# Reading a Nanobody Interface, One Substitution at a Time

The target is 2-oxoglutarate ferredoxin oxidoreductase, delta subunit (possibly one domain of it), and the binder is a nanobody.

Target sequence: MKKVVFDTERCKGCKLCTTVCPKGIIKIADEINSHGYKPAEVIDQDACISCGQCAQMCPDVVISLYK

Starting nanobody sequence: QVQLVESGGGLVQAGDSLRLSCAASGRVLSTYDMAWFRQAPGKEREFVAAIHKSGAIRYYADSVRGRFTISKDNAKNTVNLRMNSLKSEDTAIYYCAALRRLDYDWDYAEEDVAYWGQGTQVTVSS

The predicted pose of the binder on its target:
């Protein structure tokens, strides 16, 4: 069950979200999306605390949180 | 004074989409975090979705995962709820709300709501 979901096709891989996650669970994917960007992805959903820091930093508004 | 006016409700069939709008007065959208709640017949009012005043942080109830999207339109001073893949269980009066605060440990209790709209009915038939 995902607590935080990225729209990987709209993500441009700016890396801002990786710098603010207090749990350090966001990395840049190895593969590119259909628009040529390496999107962000979450590597440990269970560690997410739903704090929204990543969403606040995202200029493309691609992040949704669930509670 | 704060005014919240919902619109866009109606009768639709299961599987349809519907878009609700909440028109807010003055500086409400820049001052308050906003939310949608709903109340089905015979049930208590429940949280649906919330959006931080910045417009970037969005929280959803698990029951609407992947189907509903909350957004803001600052030019029109509205908060919107796009509802896709509607089910009969989504039948309810939907309320726009201005929240006292929105934190990750917020429990979405009605006591955290500063202002309510009047509600708009959504009915999803089989």
């Amino acid at each position: 069950m995902k607590k935080v979901v990225f729209d990987t096709e709209r993500c441009k891989g700016c890396k801002l979200c990786t710098t603010v996650c207090p749990k350090g669970i966001i990395k840049i994917a190895d593969e590119i999306n259909s628009h040529g960007y390496k999107p962000a992805e979450v590597i440990d959903q269970d560690a997410c605390i739903s704090c929204g820091q990543c969403a606040q930093m995202c200029p493309d508004v691609v992040i949704s949180l669930y509670k | 004074q704060v005014q919240l006016v919902e619109s866009g409700g109606g009768l639709v069939q299961a599987g349809d989409s519907l878009r609700l709008s909440c028109a807010a007065s003055g500086r409400v959208l820049s001052t308050y975090d906003m939310a949608w709640f709903r109340q089905a017949p015979g049930k208590e009012r429940e949280f649906v979705a919330a959006i931080h005043k910045s417009g970037a942080i969005r929280y959803y109830a698990d029951s609407v995962r992947g189907r509903f999207t909350i957004s803001k339109d600052n030019a029109k001073n509205t908060v919107n709820l796009r509802m896709n893949s509607l089910k009969s269980e989504d039948t309810a009066i939907y309320y726009c709300a201005a929240l006292r605060r929105l934190d990750y440990d917020w429990d979405y209790a009605e006591e955290d709501v500063a202002y309510w709209g009047q509600g708009t009915q959504v009915t999803v038939s089989s």

Every structure and every binding effect described here is computed by a model, not measured in a laboratory.

## CDR2 beside target Gln56

Q: Binder residue Ile57, counting straight along the chain, sits in CDR2. What happens with Ile57 to Arg?

A: This mutant is predicted to bind worse, so the starting nanobody remains the best design so far. Ile57 packs against target Gly52, Ala55 and Gln56. The model finds no reliable placement for Arg57. A likely reason is that a long, charged side chain is a poor replacement for a compact, greasy one here.

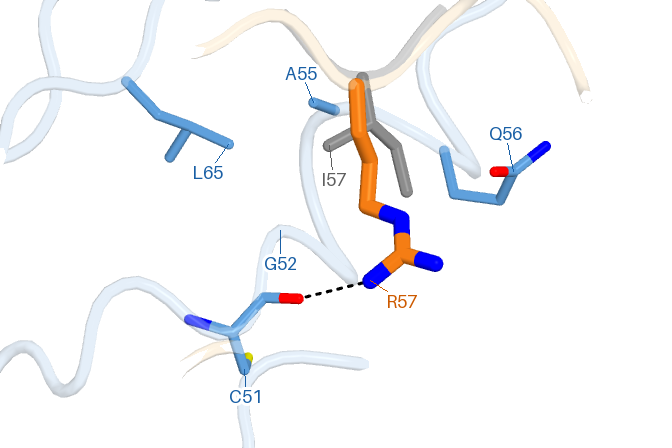
Close-up of Ile57 to Arg, with the old side chain in gray, the new one in orange and target residues, including Gly52, Ala55 and Gln56, in blue. Throughout, dashed lines are the polar contacts of just the one model drawn; the description keeps to bonds found in a majority of the models.

## CDR3 beside target Lys67

Q: Two neighbors in CDR3 change together: Tyr104 to Phe and Asp105 to Met. Does the pair help?

A: The pair is disfavored by the calculation, and the best design so far is unchanged. Tyr104 packs on target Ile49, Ser50 and Cys51, while its backbone hydrogen-bonds to target Lys67. Asp105 only grazes Lys67. Neither new residue is placed with confidence. Losing a negative charge near the positive Lys67 may contribute, but the two effects cannot be separated.

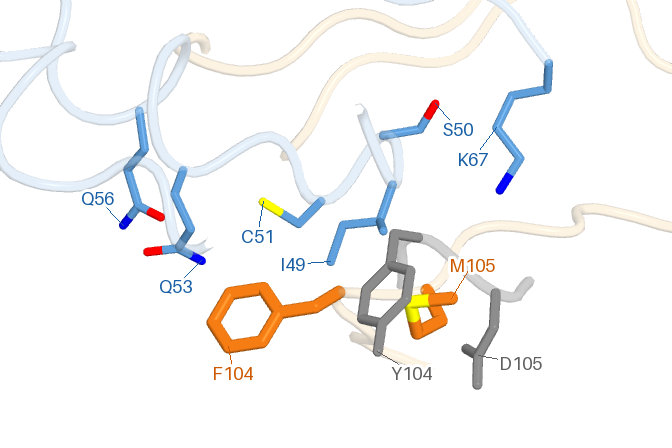
Close-up of Tyr104 to Phe and Asp105 to Met, laid onto the earlier design's pose, near target Ile49, Ser50, Cys51 and Lys67.

Q: Now two tyrosines each lose a hydroxyl: Tyr59 to Phe in CDR2 and Tyr104 to Phe in CDR3. How does this mutant fare?

A: Its predicted binding is weaker, and neither substitution is kept. The Tyr59 side chain hydrogen-bonds to the backbone of target Ser50 and packs on target Ser50, Leu65 and Lys67. Tyr104 has the contacts already described. The model is unsure where either phenylalanine goes. Phe59 cannot make the hydrogen bond that Tyr59 makes, which may be part of the cost.

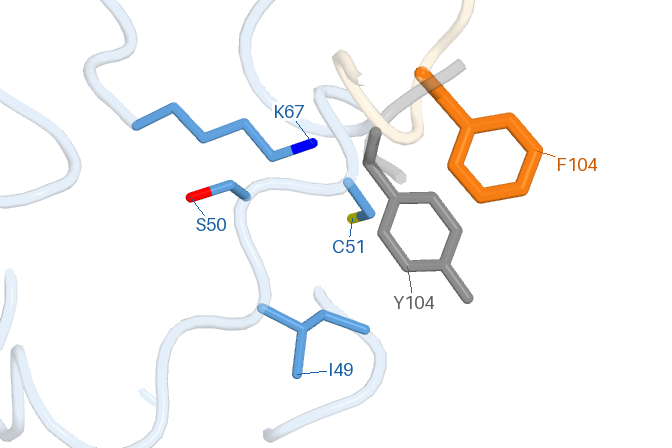
Close-up of Tyr104 to Phe, with target Ile49, Ser50, Cys51 and Lys67.

## From target Gln56 to target Ser50

Q: Ala56 to Lys, in CDR2, is combined with Arg100 to Lys, in CDR3. What does the model make of them?

A: The mutant is strongly favored by the calculation and becomes the best design so far. Ala56 brushes target Ala55, Gln56, Val61 and Ile63, whereas Lys56 packs on Gln56. Position 100 makes no lasting target contact before or after. Elsewhere, the backbone of binder Gly66 gains a hydrogen bond to target Tyr66. The longer side chain at position 56 may help by covering more of Gln56, though this mutant alone cannot assign the credit.

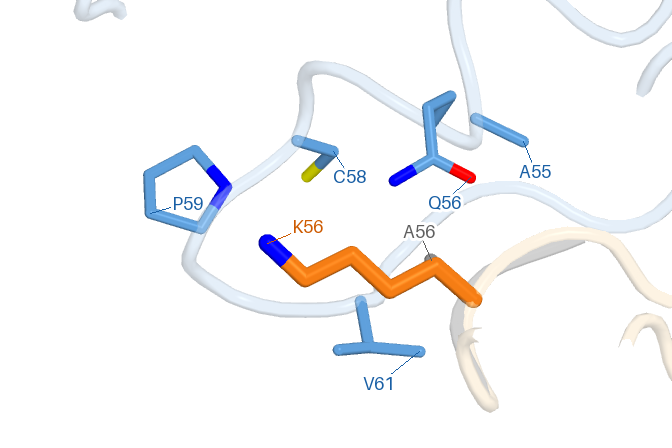
Close-up of Ala56 to Lys, with target Ala55, Gln56, Cys58, Pro59 and Val61.

Q: Three substitutions come together: His52 to Tyr and Tyr59 to Ser in CDR2, and Tyr108 to Phe in CDR3. Where does that lead?

A: By the model, this mutant is much less likely to bind, so the Lys56 and Lys100 design is retained. His52 lightly touches target Gln56. Tyr59 holds the Ser50 backbone and packs on target Ser50, Leu65 and Lys67. Tyr108 hydrogen-bonds to the backbone of Lys67 and packs on it. None of the replacements has a trustworthy position. Serine offers far less packing surface than tyrosine, and Phe108 lacks the hydroxyl, so several losses may add up.

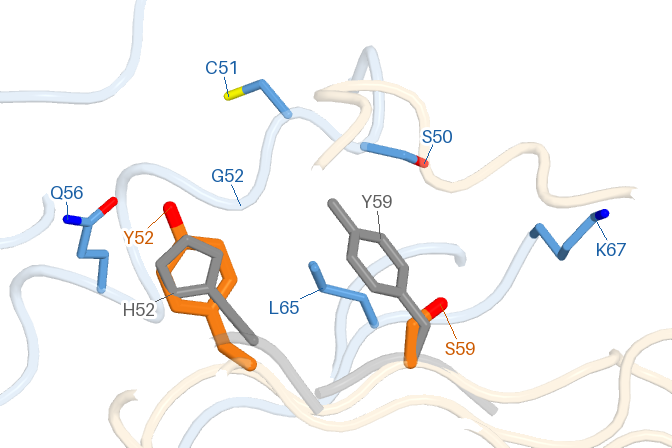
Close-up of Tyr59 to Ser and His52 to Tyr, with target Ser50, Gln56, Leu65 and Lys67.

Q: Tyr59 is replaced alone, by a long, charged residue: Tyr59 to Arg. Does predicted binding move?

A: It stays about the same, and the best design so far keeps Tyr59. Arg59 still hydrogen-bonds to the backbone of target Ser50 and packs on Leu65, but it no longer packs on Ser50 or Lys67. Binder Arg58 now packs on target Val61, and binder Trp106 on Leu65 and Tyr66. In exchange, Tyr104 loses its packing on Ser50 and its backbone hydrogen bond to Lys67, and Tyr108 loses its packing on Lys67. These gains and losses may roughly cancel.

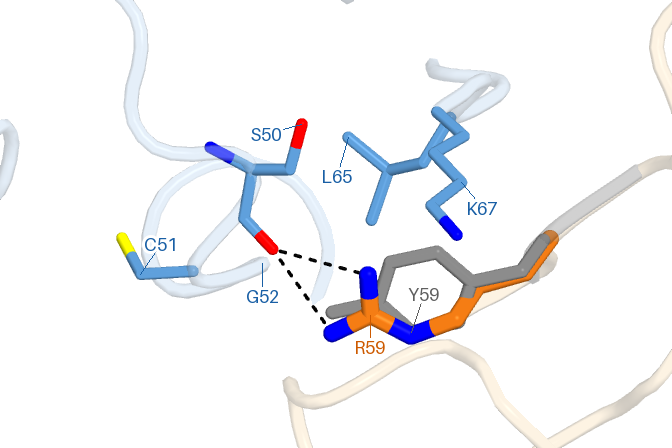
Close-up of Tyr59 to Arg, with target Ser50, Cys51, Gly52, Leu65 and Lys67.

## CDR2 and the loops around it

Q: One substitution falls in each CDR: Asp33 to Ser in CDR1, Lys56 to Ala in CDR2 and Tyr108 to Asp in CDR3. What is the combined effect?

A: Predicted binding is far weaker, and all three are dropped. Position 33 has no stable target contact either way. Ala56 still packs on target Gln56, but Asp108 loses both of Tyr108's contacts with Lys67. Also gone are Arg58's hydrogen bond to the Val61 backbone, Gly66's backbone bond to Tyr66 and Tyr104's packing on Ser50. Trp106 gains packing on Lys67. The smaller side chains at 56 and 108 may simply cover less of the target.

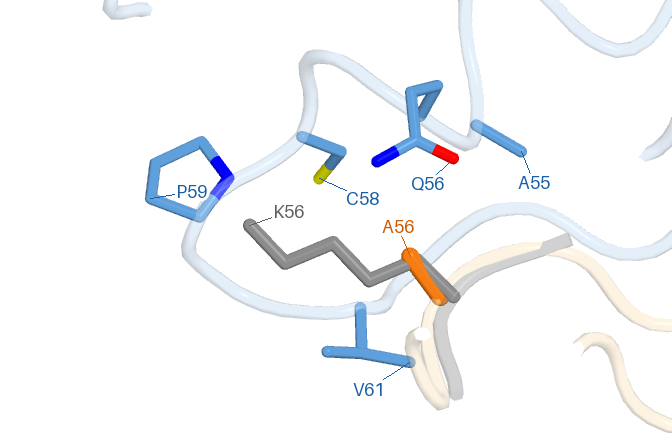
Close-up of Lys56 to Ala, with target Ala55, Gln56, Cys58, Pro59 and Val61.

Q: Lys56 to Ala returns, this time with Arg101 to Ser in CDR3. Is the result any different?

A: This mutant too is predicted to bind far worse, and the best design so far stands. Lys56 packs on target Gln56, while Arg101 makes no steady contact to lose. Neither Ala56 nor Ser101 can be located confidently. Shortening the side chain at 56 is a plausible cause, but the change at 101 is not ruled out.

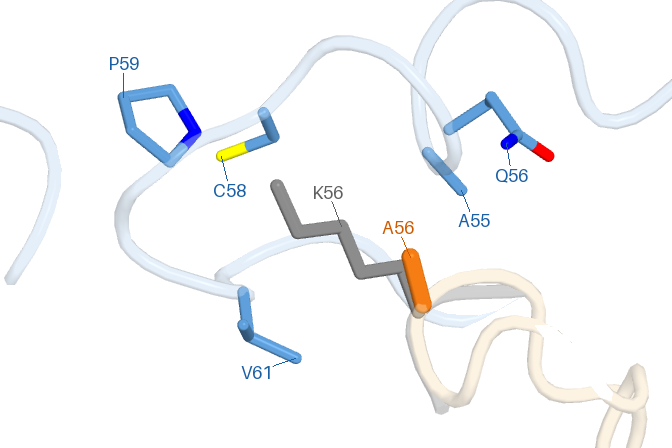
Close-up of Lys56 to Ala, with target Gln56 and its neighbors Ala55, Cys58, Pro59 and Val61.

Q: Three adjacent CDR2 residues change at once: Gly55 to Phe, Ile57 to Thr and Arg58 to Met. Can the loop take it?

A: The calculation strongly disfavors the mutant, and the loop is left as it was. Gly55 only skims target Val61, and Ile57 packs on Gly52 and Gln56. Arg58 does more: its side chain hydrogen-bonds to the backbones of Val61 and Ile63 and to Ser64, and its backbone pairs with that of Leu65. All three new residues lack a dependable pose. Methionine cannot replace arginine's side-chain hydrogen bonds, which may account for some of the loss.

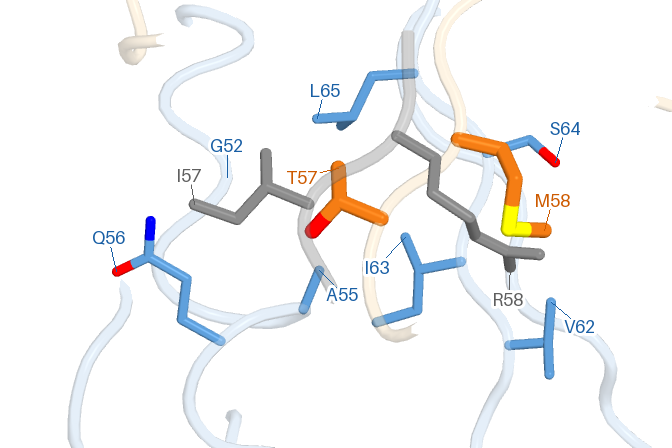
Close-up of Arg58 to Met and Ile57 to Thr, with target Gly52, Gln56, Ile63, Ser64 and Leu65.

Q: Position 59 now receives a larger aromatic residue: Tyr59 to Trp. Is bigger better?

A: Not according to the model, which predicts worse binding, so Tyr59 stays. Trp59 keeps the side-chain hydrogen bond to the Ser50 backbone and still packs on target Leu65 and Lys67. It loses packing on Ser50, and the backbone bond from binder Gly66 to target Tyr66 disappears. The extra bulk may fit less neatly here.

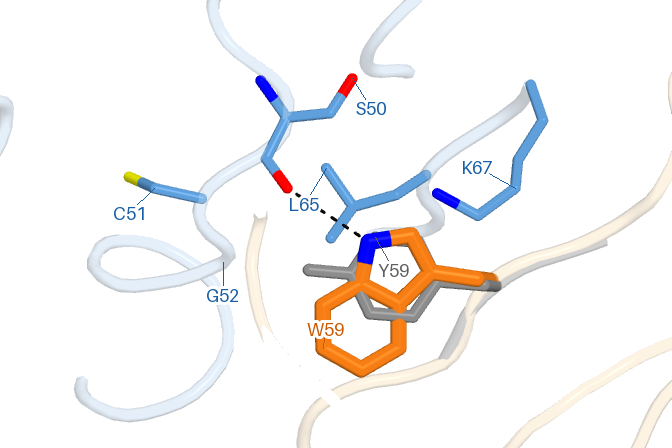
Close-up of Tyr59 to Trp, with target Ser50, Cys51, Gly52, Leu65 and Lys67.

Q: Next comes a greasy-for-greasy exchange, Ile57 to Phe. Is hydrophobic character enough?

A: It appears not: the mutant is much less likely to bind, by the model, and Ile57 is kept. Ile57 packs on target Gly52 and Gln56, whereas Phe57 has no clear resting place. The larger aromatic ring may be too big for this spot.

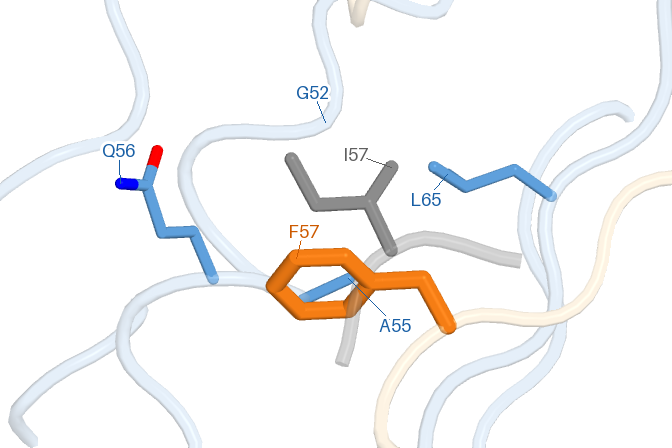
Close-up of Ile57 to Phe, with target Gly52, Ala55, Gln56 and Leu65.

## Position 56 and its partners

Q: Lys56 to Ala is now made by itself. What does it show?

A: Predicted binding is far weaker, and Lys56 remains in the best design so far. Lys56 packs on target Gln56, while Ala56 merely grazes Ala55, Gln56, Val61 and Ile63. Because Lys100 is still present, this mutant isolates position 56 and suggests that Lys56 supplied most of the earlier gain. Alanine's short side chain probably covers too little of the target.

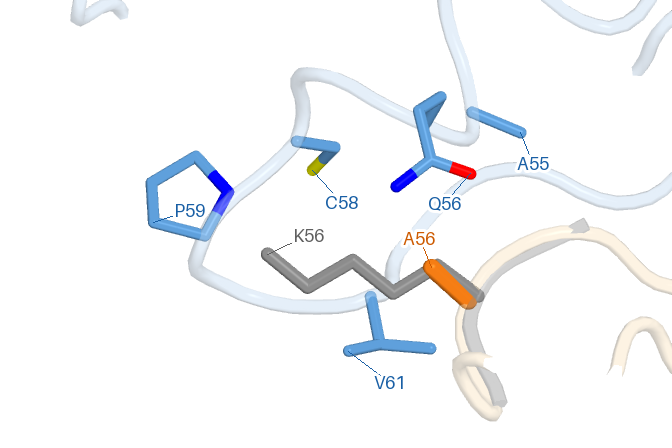
Close-up of Lys56 to Ala as a single substitution, with target Ala55, Gln56, Cys58, Pro59 and Val61.

Q: The same substitution, Lys56 to Ala, is joined by Arg101 to Ser and Tyr108 to Asp in CDR3. What follows?

A: The mutant is heavily disfavored by the calculation, and nothing is carried forward. Ala56 has only slight contact with target Ala55, Gln56 and Val61. Position 101 has no stable contact before or after, and Asp108 gives up Tyr108's hydrogen bond to the Lys67 backbone and its packing there. The loss of Lys56 is enough to expect a large drop, so the other two substitutions cannot be judged.

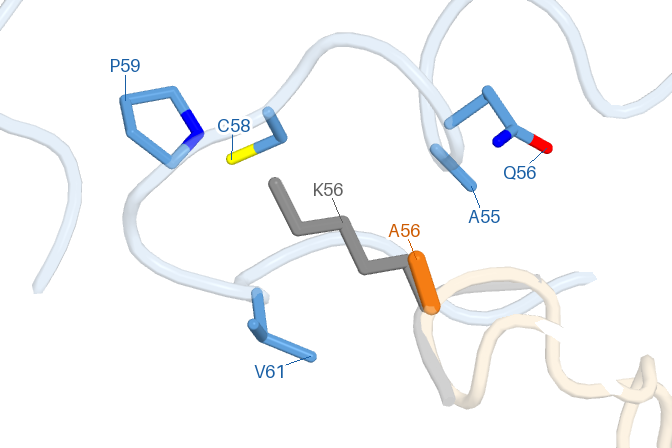
Close-up of Lys56 to Ala, with target Ala55, Gln56, Cys58, Pro59 and Val61 around it.

Q: Gly55 to Trp and Lys56 to Asp change CDR2, while Tyr108 to Asp changes CDR3. How does this trio do?

A: It is predicted to bind far worse, leaving the best design so far in place. Gly55 has only a light touch on target Val61, Lys56 packs on Gln56, and Tyr108 holds Lys67. The model offers no firm position for any of the replacements. Asp56 is shorter than lysine and opposite in charge, which may hurt, but the bulky Trp55 could matter as well.

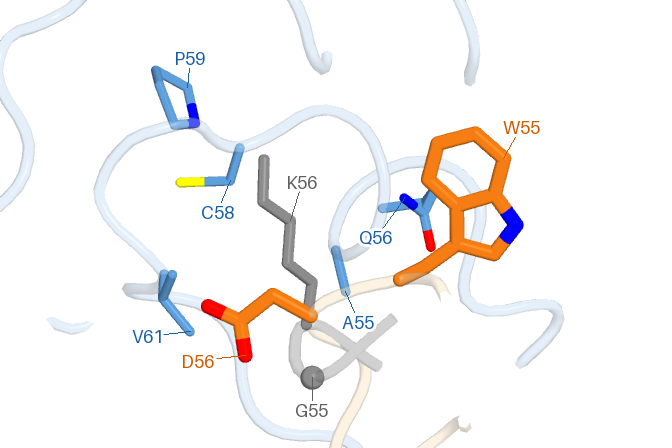
Close-up of Lys56 to Asp and Gly55 to Trp, laid onto the earlier design's pose, with target Ala55, Gln56 and Val61.

Q: What if only Lys56 to Ala and Tyr108 to Asp are paired?

A: The pair is less likely to bind, by the model, though the drop is smaller than for Lys56 to Ala alone. Neither substitution is kept. Ala56 brushes target Ala55, Gln56, Val61 and Ile63, and Asp108 has no lasting contact. Trp106 gains packing on Lys67, while Gly66 loses its backbone bond to Tyr66. The new Trp106 contact may soften the loss, but the contacts do not settle the matter.

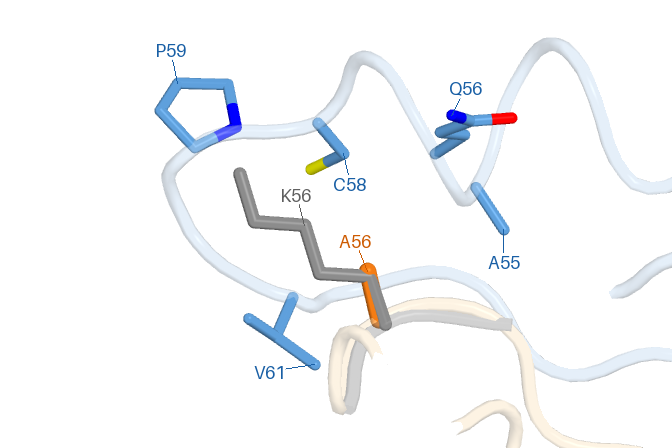
Close-up of Lys56 to Ala, with target Gln56, Val61 and nearby Ala55, Cys58 and Pro59.

## CDR3 and the Arg58 contacts

Q: CDR3 takes three substitutions: Tyr104 to Ala, Asp105 to Glu and Tyr108 to Arg. What becomes of its hold on Lys67?

A: The mutant is favored by the calculation and becomes the best design so far. Ala104 loses Tyr104's packing on target Ser50 and Cys51 but keeps the backbone hydrogen bond to Lys67. Glu105 has no steady contact. Arg108, like Tyr108, hydrogen-bonds to the Lys67 backbone and packs on Lys67. Lys56 gains packing on Val61, while Gly66 loses its bond to Tyr66. The contacts do not clearly explain the improvement, and the three substitutions are not separated.

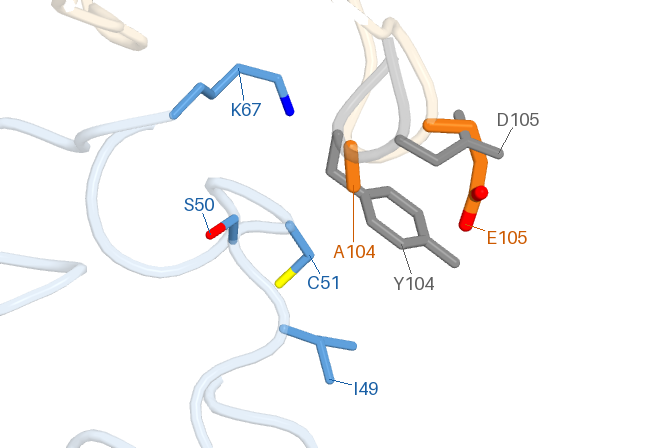
Close-up of Tyr104 to Ala and Asp105 to Glu, with target Ile49, Ser50, Cys51 and Lys67.

Q: Arg58 to Phe in CDR2 is paired with Ala104 to Asn in CDR3. Can an aromatic ring stand in for arginine?

A: Predicted binding is far weaker, and both are rejected. Phe58 packs on target Val61 and keeps the backbone pairing with Leu65, but the side-chain hydrogen bonds to Val61, Ile63 and Ser64 are gone. Asn104 packs on Cys51 yet loses the backbone bond to Lys67. Ile57 gains packing on Ala55, and Lys56 loses it on Val61. Phenylalanine's inability to hydrogen-bond through its side chain is a likely contributor, though Asn104 may share the blame.

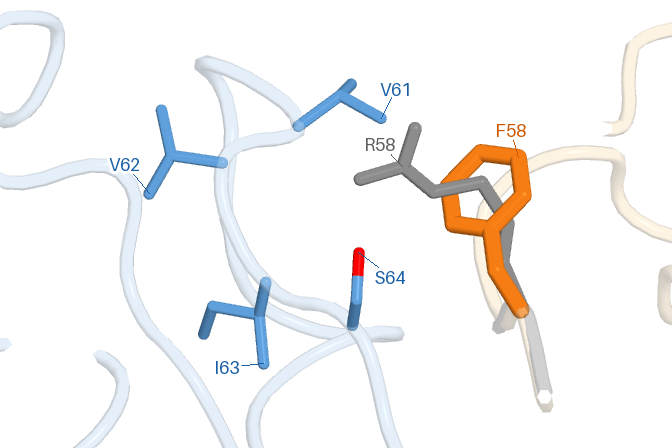
Close-up of Arg58 to Phe, with target Val61, Val62, Ile63 and Ser64.

## CDR2 from position 52 to position 59

Q: Ser54 to Asp, Gly55 to Arg and Tyr59 to His arrive together. Does CDR2 absorb them?

A: The model predicts far worse binding, so all three are discarded. Ser54 hydrogen-bonds to target Gln56, Gly55 barely meets Val61, and Tyr59 contacts Ser50, Leu65 and Lys67. None of the new side chains is placed convincingly. Two of them bring charge and extra size, which may disturb the loop, but no single culprit can be named.

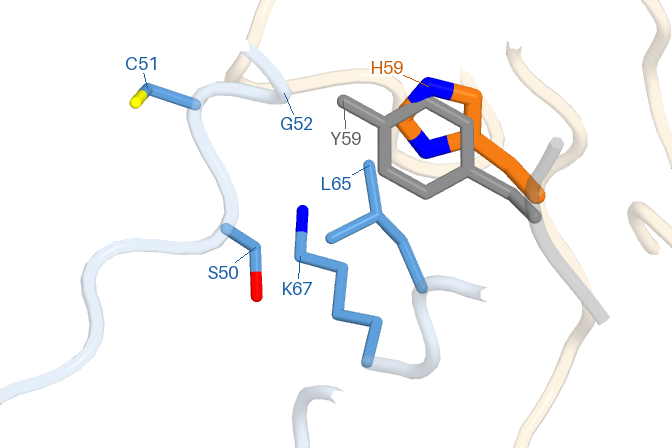
Close-up of Tyr59 to His, with target Ser50, Cys51, Gly52, Leu65 and Lys67.

Q: Finally for this loop, His52 to Asn is made alone. What does it do near target Gln56?

A: It is predicted to bind better, and it becomes the best design so far. His52 only skims Gln56, whereas Asn52 forms a hydrogen bond with it. A small polar side chain may suit this polar neighbor better.

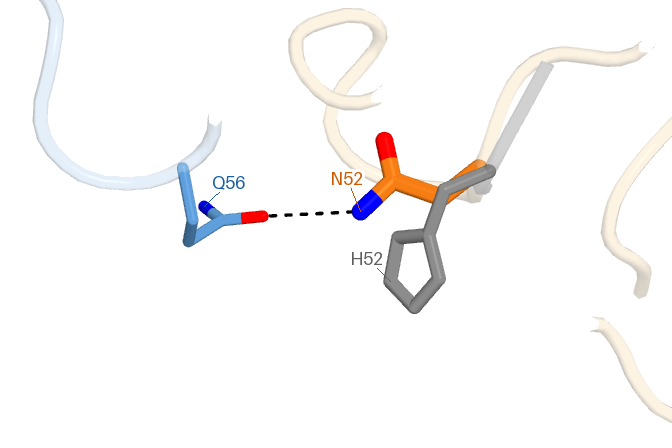
Close-up of His52 to Asn, with target Gln56.

## The whole complex

The Asn52 mutant is the overall best, and its predicted binding is far stronger than that of the starting nanobody. It carries Asn52, Lys56, Lys100, Ala104, Glu105 and Arg108.

Final nanobody sequence: QVQLVESGGGLVQAGDSLRLSCAASGRVLSTYDMAWFRQAPGKEREFVAAINKSGKIRYYADSVRGRFTISKDNAKNTVNLRMNSLKSEDTAIYYCAALKRLDAEWDRAEEDVAYWGQGTQVTVSS

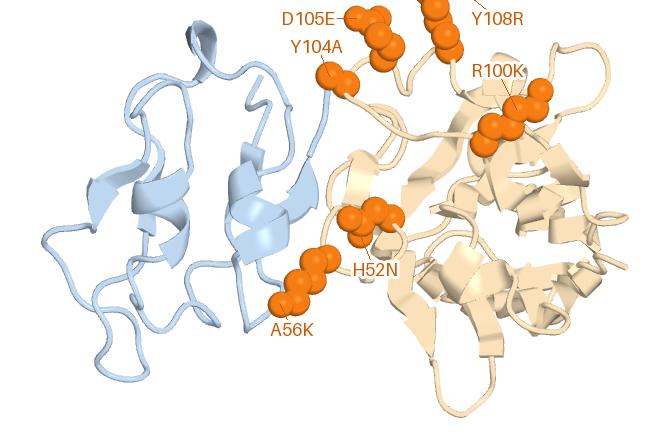
The whole final complex, with the target in pale blue, the binder in pale orange and the side chains that differ from the start as orange spheres.

## What this target wants from a binder

The predictions favor a CDR2 that covers target Gln56 closely. Position 56 wants a long side chain: lysine is strongly preferred to alanine, and the one mutant with aspartate also does badly. Position 52 favors asparagine, small and able to hydrogen-bond to Gln56. Position 57 favors isoleucine; arginine and phenylalanine both lose when tested alone, and threonine fails in a combination.

Arg58 is best kept for its hydrogen bonds along target Val61 and Ile63, although methionine and phenylalanine were tried only alongside other substitutions. Position 59 needs a side chain that reaches the Ser50 backbone. Tyrosine and arginine score alike in prediction, but tryptophan keeps that bond and still loses, so the bond alone is not enough. Bulky residues at Gly55 are best avoided, with the caution that they never appear alone.

In CDR3, the predictions favor Ala104, Glu105 and Arg108 as a set, without showing which matters most. Aspartate at 108 appears only in mutants that also lose Lys56, so its own effect is unknown. Trp106 and Asp107 contact Lys67 in the final model, Asp107 through a salt bridge, while framework residues Tyr60 and Arg65 contact Tyr66. None of these four was varied, so keeping them is a cautious choice, not a tested lesson.